A tyrosine on one of the target's helices sits at the heart of this binding site, within reach of both binder helices that face it. The target is a response regulator from Spirosoma, and its partner is a 75-residue minibinder. Every structure and binding outcome described here is computed rather than measured.

Target sequence: MKLTGHSISSRTASKPVRIFLVEDNEDQGTLIQKIVQQSLPNVQVIWARSPKEALVQLDAWTYQEWEIPKLILMDLYMPDRIDGLALLEYIKNMPFPLGQVPVVTFSSSDNSADILKTYELGASSYLKKPVDYDQWLLYFQTLGSYWLETVTLPANRYRL

Starting binder: GKAARIVRKGLRKIRKNAKKLSKKEIKKQFRRLRVEVYKAAKEEVDEEEVEILIEPLFPQIKKAERILLAEKEKQ

Computed backbone of the complex, before any changes:
């Protein structure tokens, strides 16, 4: 499947933590995969390059609950914010467990109305896209700690 | 800070009322809490620092939401 064409995770022997990335910019998606590999080596990135690809993958996971990601990272603009907001709404209306997966939106925009709308639709958090690689590294280390550390530690309540 | 106080007060209020609320109503209360916290953060710090301020707060909100919904499921 083209969604996994950049998978470094194919070499993991145990059940890796999965992140679902929805990003239509090839350079940004490649950068994020590289940063995750560097910052969070036990994490597999599943990358959808469009809302349409994301919908196909999300629907497939309704039949594969053991494959569901622990975190969804999505660009708000794909290419427009209406596309990102529509996908977010779709995810959050999906039945348990997919509707409960935390979604962090990524955006270059500081538009407070758009950010506020994502929280109204159920986004778990928002991240302004940093401008350089070191800021991306720091952000992923922090996000990994908050959203993924509970998966890698035994008996954490967030794993429910 | 103001945003952190809103989180604490909001979580307490939702927990106190949870037995009277449906799962759908509980989810709605948590979405409203996130909106309120974001608005408070915008008043508390400059625009570029809002994300830094709320970054540790929103995982706490999500954790409380999951716990409360799981408790509701047992009923």
């Amino acid at each position: 499947m083209k969604l996994t064409g950049h998978s470094i995770s194919s070499r993991t022997a145990s059940k890796p933590v999965r992140i679902f990335l929805v990003e239509d910019n090839e350079d940004q998606g490649t950068l994020i995969q590289k940063i995750v590999q560097q910052s969070l080596p036990n994490v597999q990135v599943i990358w959808a390059r469009s809302p349409k690809e994301a919908l196909v993958q999300l629907d497939a996971w309704t039949y594969q609950e053991w494959e569901i990601p622990k975190l969804i990272l999505m660009d708000l603009y794909m290419p427009d914010r209406i596309d990102g907001l529509a996908l977010l709404e779709y995810i959050k209306n999906m039945p348990f467990p997919l509707g409960q997966v935390p979604v962090v939106t990524f955006s270059s925009s500081d538009n407070s109305a758009d950010i506020l709308k994502t929280y109204e639709l159920g986004a778990s958090s928002y991240l302004k896209k940093p401008v350089d690689y070191d800021q991306w590294l720091l952000y992923f280390q922090t996000l990994g700690s908050y959203w993924l550390e509970t998966v890698t530690l035994p008996a954490n309540r967030y794993r429910l | 800070g103001k945003a952190a106080r809103i989180v604490r007060k909001g979580l307490r209020k939702i927990r106190k009322n949870a037995k009277k609320l449906s799962k759908k109503e509980i989810k709605k209360q948590f979405r409203r809490l996130r909106v309120e916290v974001y608005k408070a953060a915008k008043e508390e710090v400059d625009e570029e620092e809002v994300e830094i301020l709320i970054e540790p707060l929103f995982p706490q909100i999500k954790k409380a939401e999951r716990i409360l919904l799981a408790e509701k499921e047992k009923q």

That tyrosine is Y119. At the start, the binder's helix 2 lies along the target from S112 to G122, while helix 3 runs past target L127, Y146 and W147 toward Q100. Each design makes substitutions in the template, meaning the best binder so far.

## Design 1: E47P/P59A

Does E47P/P59A leave predicted binding better or worse than the template's?

Result: Worse. In the template, binder E47 only grazes target D110, while binder P59 rests against target Y146 and W147. The variant cannot be placed reliably on the target, and this design alone cannot separate the effects of the two substitutions.

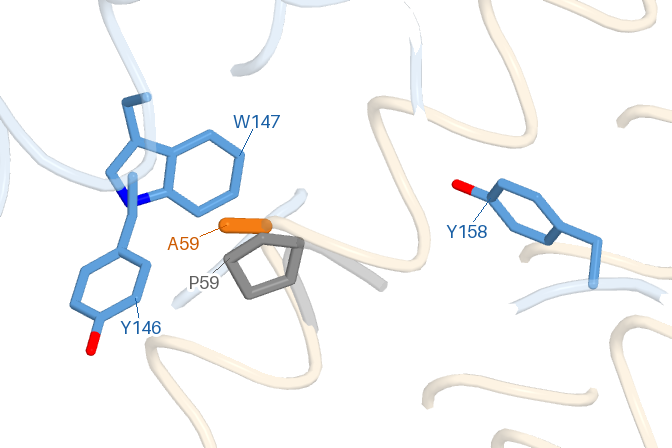
P59A near target Y146, W147 and Y158, with the old side chain in gray, the new one in orange and target residues in blue. The close-ups each come from a single predicted structure, whose polar contacts are dashed; the discussion ignores those that don't recur across predictions.

## Design 2: E55Q

If we swap in E55Q, is the binder expected to hold on any differently?

Result: Yes, it is predicted to hold on better, and E55Q joins the template. The glutamate lies against target T142 and Y146. Glutamine keeps only the Y146 contact, and binder E51 picks up packing against target K128. Glutamine is about the same size as glutamate but neutral, so this spot may prefer an uncharged side chain.

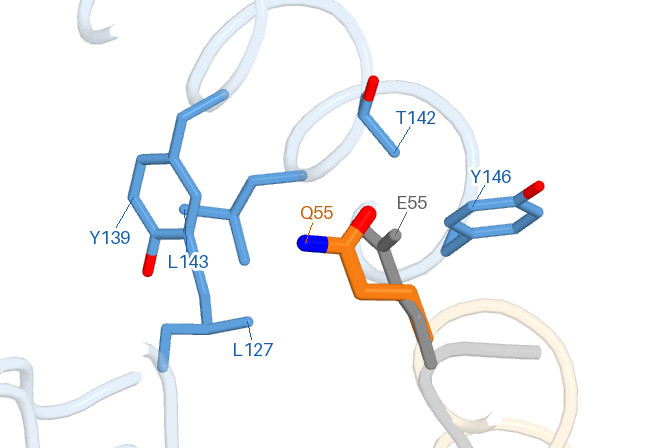
E55Q among target L127, Y139, T142, L143 and Y146.

## Design 3: Y38L/F58K

True or false: would Y38L/F58K boost predicted affinity?

Result: False; predicted affinity drops sharply. Binder Y38 hydrogen-bonds to target S112 and nestles against I115, L116 and Y119, while binder F58 meets target Y119, S124 and S125. With both rings gone, no dependable binding arrangement emerges. Leucine cannot make the hydrogen bond and lysine puts a charge where a nonpolar ring sat, so either could be responsible.

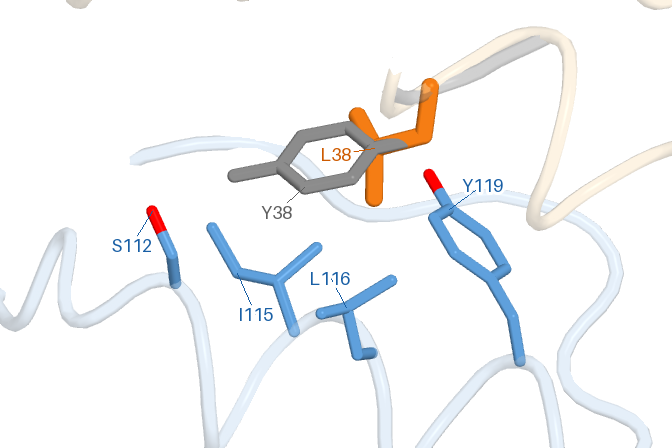
Y38L laid onto the template's pose, beside target S112, I115, L116 and Y119.

## Design 4: R31Y

Is modelled binding better or worse with R31Y?

Result: Far worse. Binder R31 lies across target L121 and G122, where a helix gives way to a loop. The tyrosine variant's position on the target is uncertain. A broad, rigid ring may be a poor substitute for arginine's flexible, charged chain here.

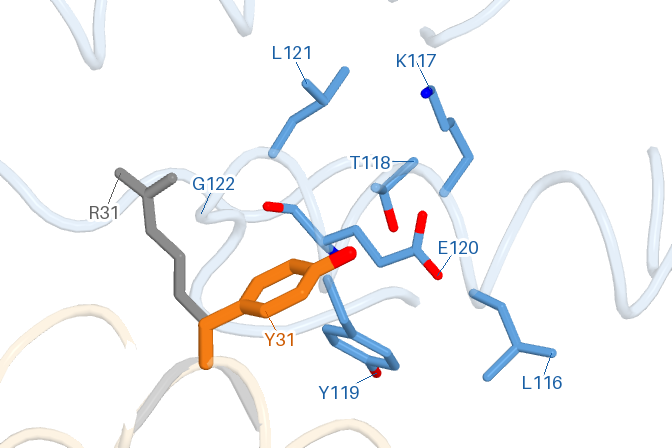
R31Y laid onto the template's pose, beside the target stretch from L116 to G122.

## Design 5: P59A

With P59A alone, does the binder's predicted hold change?

Result: Yes, the predicted hold weakens. The template's proline touches target Y146, W147 and T150, whereas the alanine variant has no trustworthy placement. P59A is therefore a setback even without E47P, perhaps because a methyl group offers the aromatic pair less surface than proline's ring does.

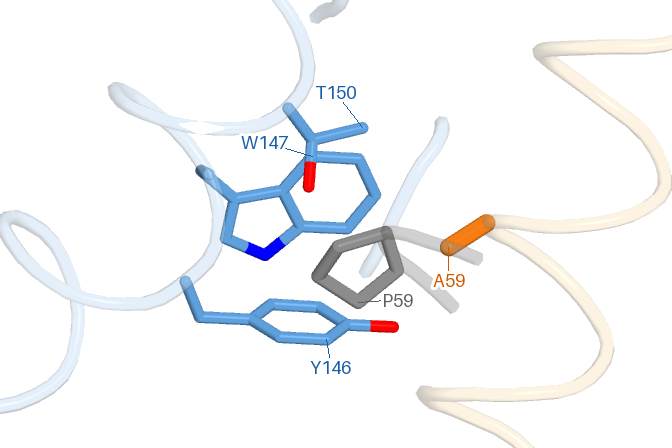
P59A beside target Y146, W147 and T150.

## Design 6: Q55I

True or false: would Q55I raise computed affinity?

Result: False; computed affinity stays about level, and the template keeps Q55. Isoleucine leans on target Y146 as glutamine does, though binder E51 loses its packing against target K128. Since a polar and a nonpolar residue do about equally well, the earlier gain at position 55 probably comes from removing the negative charge.

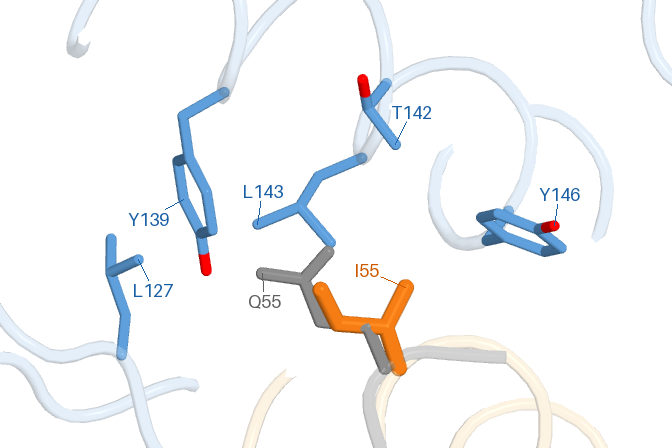
Q55I among target L127, Y139, T142, L143 and Y146.

## Design 7: Y38P

Does Y38P make predicted binding better or worse?

Result: Far worse. The variant finds no convincing seat on the target. Proline cannot reproduce the tyrosine's hydrogen bond to target S112 or its reach across I115, L116 and Y119. It also lacks the backbone NH that helps hold a helix together, so distortion of binder helix 2 may add to the cost.

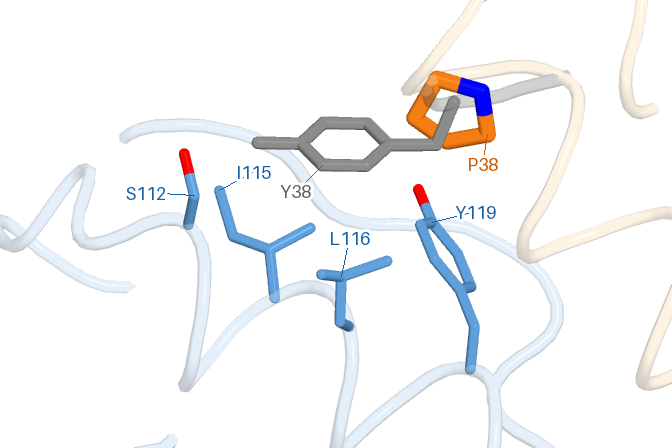
Y38P laid onto the template's pose, beside target S112, I115, L116 and Y119.

## Design 8: R34E

If we swap in R34E, does the modelled grip change?

Result: Yes, the modelled grip is much weaker. Binder R34 runs along target Y119 and S124 and hydrogen-bonds to the S124 backbone. With glutamate, the complex is no longer predicted with confidence. A shorter, oppositely charged side chain that cannot donate hydrogen bonds seems ill suited to this spot.

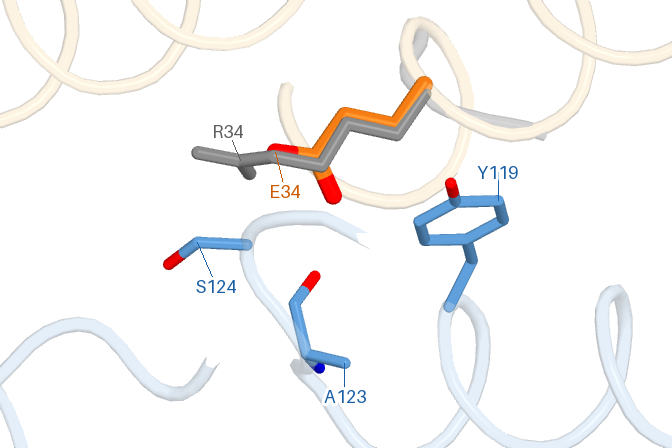
R34E laid onto the template's pose, beside target Y119, A123 and S124.

## Design 9: R66N

True or false: would R66N boost predicted affinity?

Result: True, predicted affinity rises by a wide margin, and R66N joins the template. The arginine only brushes target T150, V151 and L153. Asparagine hydrogen-bonds to the backbone of target Q100 and T152. Elsewhere, binder A70 settles against target P154, while binder E51 gives up its packing on target K128. A short amide can both donate and accept hydrogen bonds, which plausibly suits the exposed backbone here.

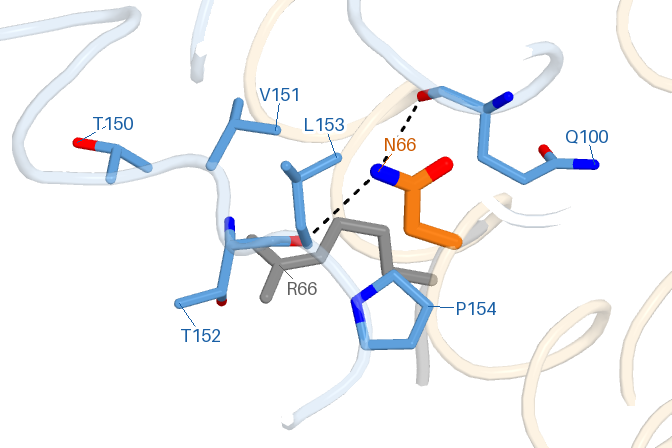
R66N beside target Q100 and the stretch from T150 to P154.

## Design 10: P59A with N66 in place

On this template, does P59A leave computed binding better or worse?

Result: Worse, so proline stays. This time alanine keeps proline's contacts with target Y146 and W147. Binder Q55 even gains hydrogen bonds to target S125 and W147, and binder E51 packs against target K128 again, though binder K62 leaves target S124. These contacts do not readily explain the decline. Proline may fit the rings more closely or give helix 3 a useful shape.

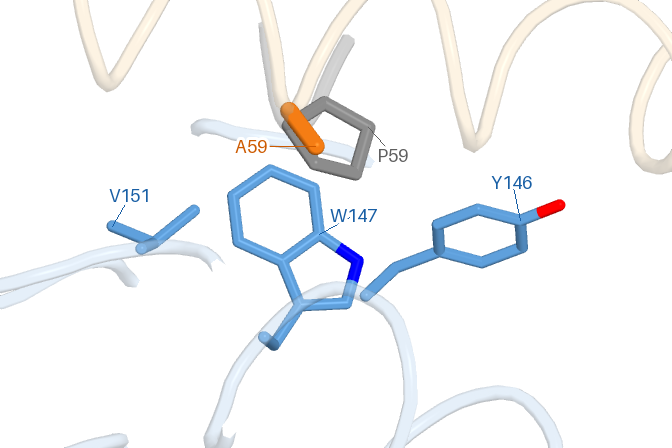
P59A beside target Y146, W147 and V151.

## Design 11: A70M

With A70M, is the binder expected to hold on any differently?

Result: Not really; the predicted hold is about the same, and the template keeps A70. Methionine preserves alanine's contact with target P154 and also reaches F96. There appears to be room for a longer side chain, but the added nonpolar contact brings no clear benefit.

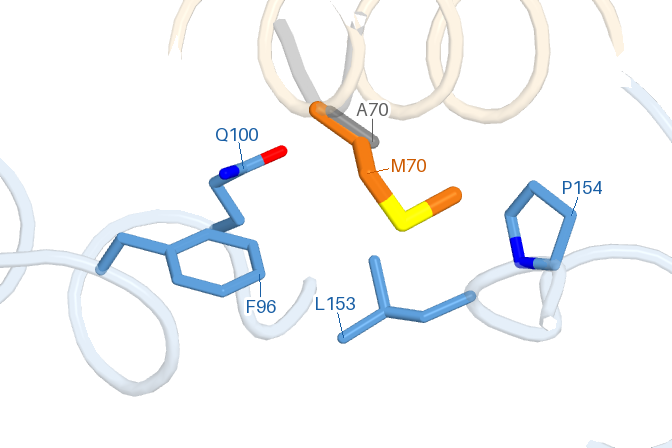
A70M among target F96, Q100, L153 and P154.

## Design 12: R31H

True or false: would R31H raise modelled affinity?

Result: False; modelled affinity falls steeply. Arginine's packing against target L121 and G122 gives way to a glancing contact with E120, and the binder sits differently on the target. Both rings tried at binder position 31 fare badly, suggesting that arginine's reach, flexibility or charge helps set the binder's position.

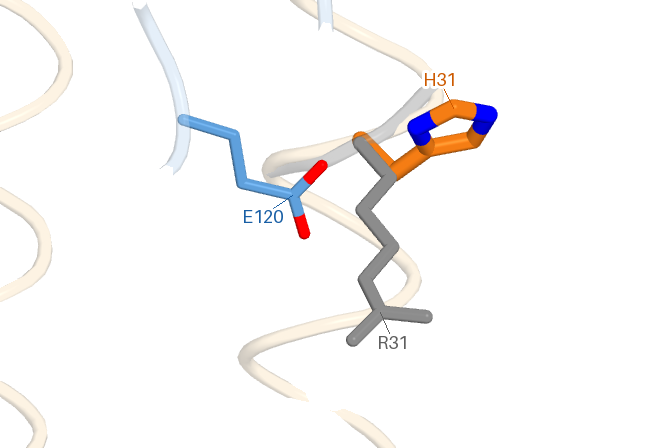
R31H near target E120, with the old binder laid onto the new pose.

## Design 13: Y38M/F58L

Is predicted binding better or worse with Y38M/F58L?

Result: Far worse. Binder M38 still covers target I115, L116 and Y119, but the hydrogen bond to S112 is gone. Binder L58 keeps phenylalanine's target partners, Y119, S125 and W147. Binder K62 and A70 also lose their packing against target S124 and P154, respectively. The missing tyrosine hydroxyl is a plausible cause, although leucine's shape could matter too.

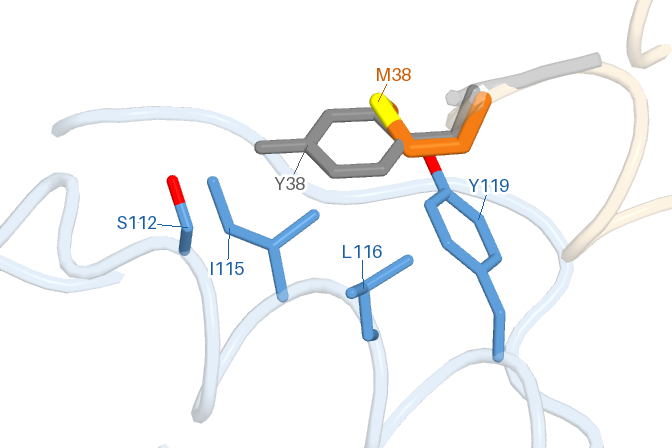
Y38M beside target S112, I115, L116 and Y119.

## Design 14: P59G

If we swap in P59G, does the computed hold change?

Result: Yes, the computed hold loosens greatly. With no side chain, glycine scarcely reaches target Y146 and W147. Binder R34, E51 and P56 lose their packing against target Y119, L127 and Y146, respectively. New contacts from binder V35 to target E120 and from binder I54 to target Y119 do not compensate. As with alanine, the likely losses are proline's surface and rigidity.

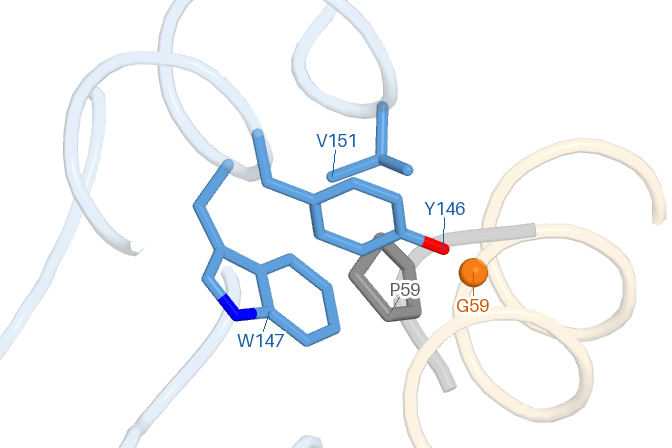
P59G beside target Y146, W147 and V151.

## Design 15: R34E with N66 in place

True or false: would R34E boost this template's predicted affinity?

Result: False; predicted affinity again drops sharply. Here binder R34 lies against target Y119 and S124 without the backbone hydrogen bond, yet the glutamate variant still cannot be placed reliably. That points to lost packing or reversed charge as the problem on both templates.

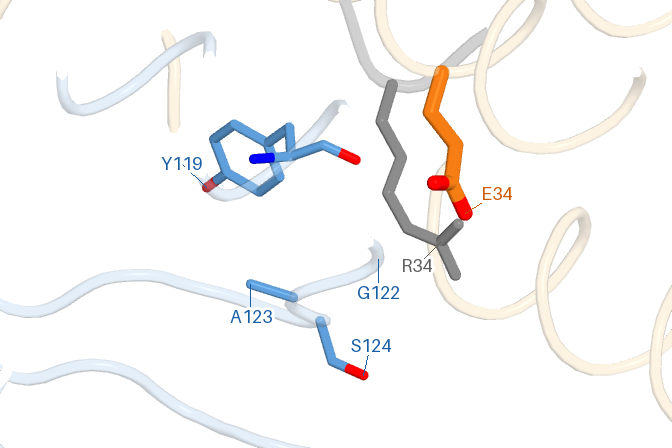
R34E beside target Y119, G122, A123 and S124.

## Design 16: E51K

Does E51K leave modelled binding better or worse?

Result: Worse. The glutamate rests on target L127, while lysine makes no lasting contact with the target. Binder A70 also slips off target P154. Target K128 is close by, so repulsion between positive charges may turn the new lysine away.

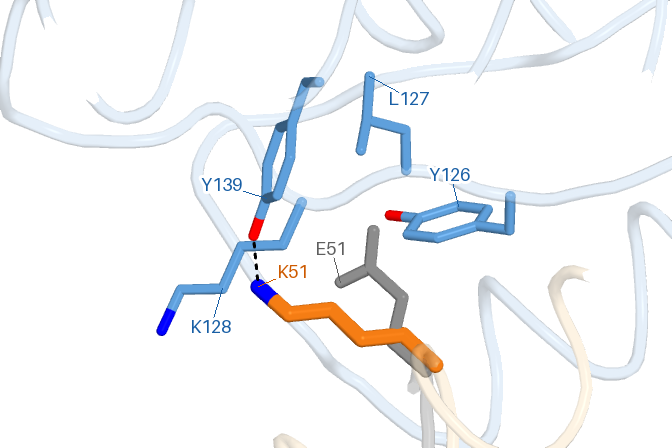
E51K near target Y126, L127, K128 and Y139.

## Design 17: F58M/A70T

With F58M/A70T, is the binder expected to hold on any differently?

Result: Yes, it is predicted to hold on better, and both substitutions join the template. Binder M58 meets target Y119, S125 and W147, just as phenylalanine does. Binder T70 trades alanine's contact with target P154 for packing against F96 and a hydrogen bond to Q100. Threonine's hydroxyl or methionine's flexible fit could explain the gain, but neither substitution is tested alone.

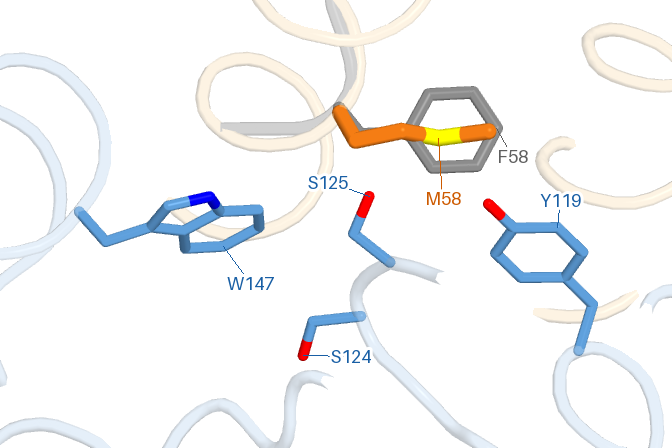
F58M among target Y119, S124, S125 and W147.

## What this target wants

Design 17 is the best overall. It carries E55Q/F58M/R66N/A70T and is predicted to bind far better than the starting binder, with a confidently modelled interface.

Final binder: GKAARIVRKGLRKIRKNAKKLSKKEIKKQFRRLRVEVYKAAKEEVDEEEVEILIQPLMPQIKKAENILLTEKEKQ

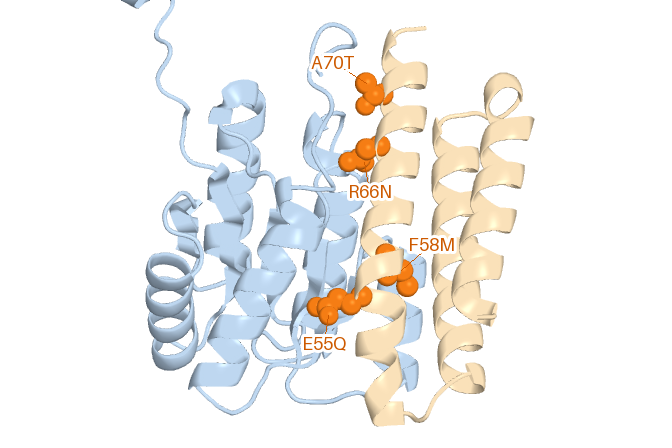
The whole final complex, with the target in pale blue, the binder in pale orange and the side chains that differ from the start as orange spheres.

On binder helix 2, the predictions favor keeping the residues that surround target Y119. That means arginine at 31 against target L121 and G122, arginine at 34 along target Y119 and S124, and tyrosine at 38, which combines packing on target I115, L116 and Y119 with a hydrogen bond to S112.

On binder helix 3, they favor glutamate at 51 near target L127 and K128, an uncharged residue at 55 beside target Y146, and proline at 59 against target Y146 and W147. The largest predicted gain comes from asparagine at 66, a short amide that bonds to the target backbone at Q100. Nonpolar methionine at binder position 58 and small, polar threonine at 70 are favored as a pair.

The predictions argue against giving the binder a ring at 31, a negative charge at 34 or 55, proline at 38, lysine at 51, or alanine or glycine at 59. They also disfavor both joint replacements of binder Y38 and F58, even the one that keeps their packing partners.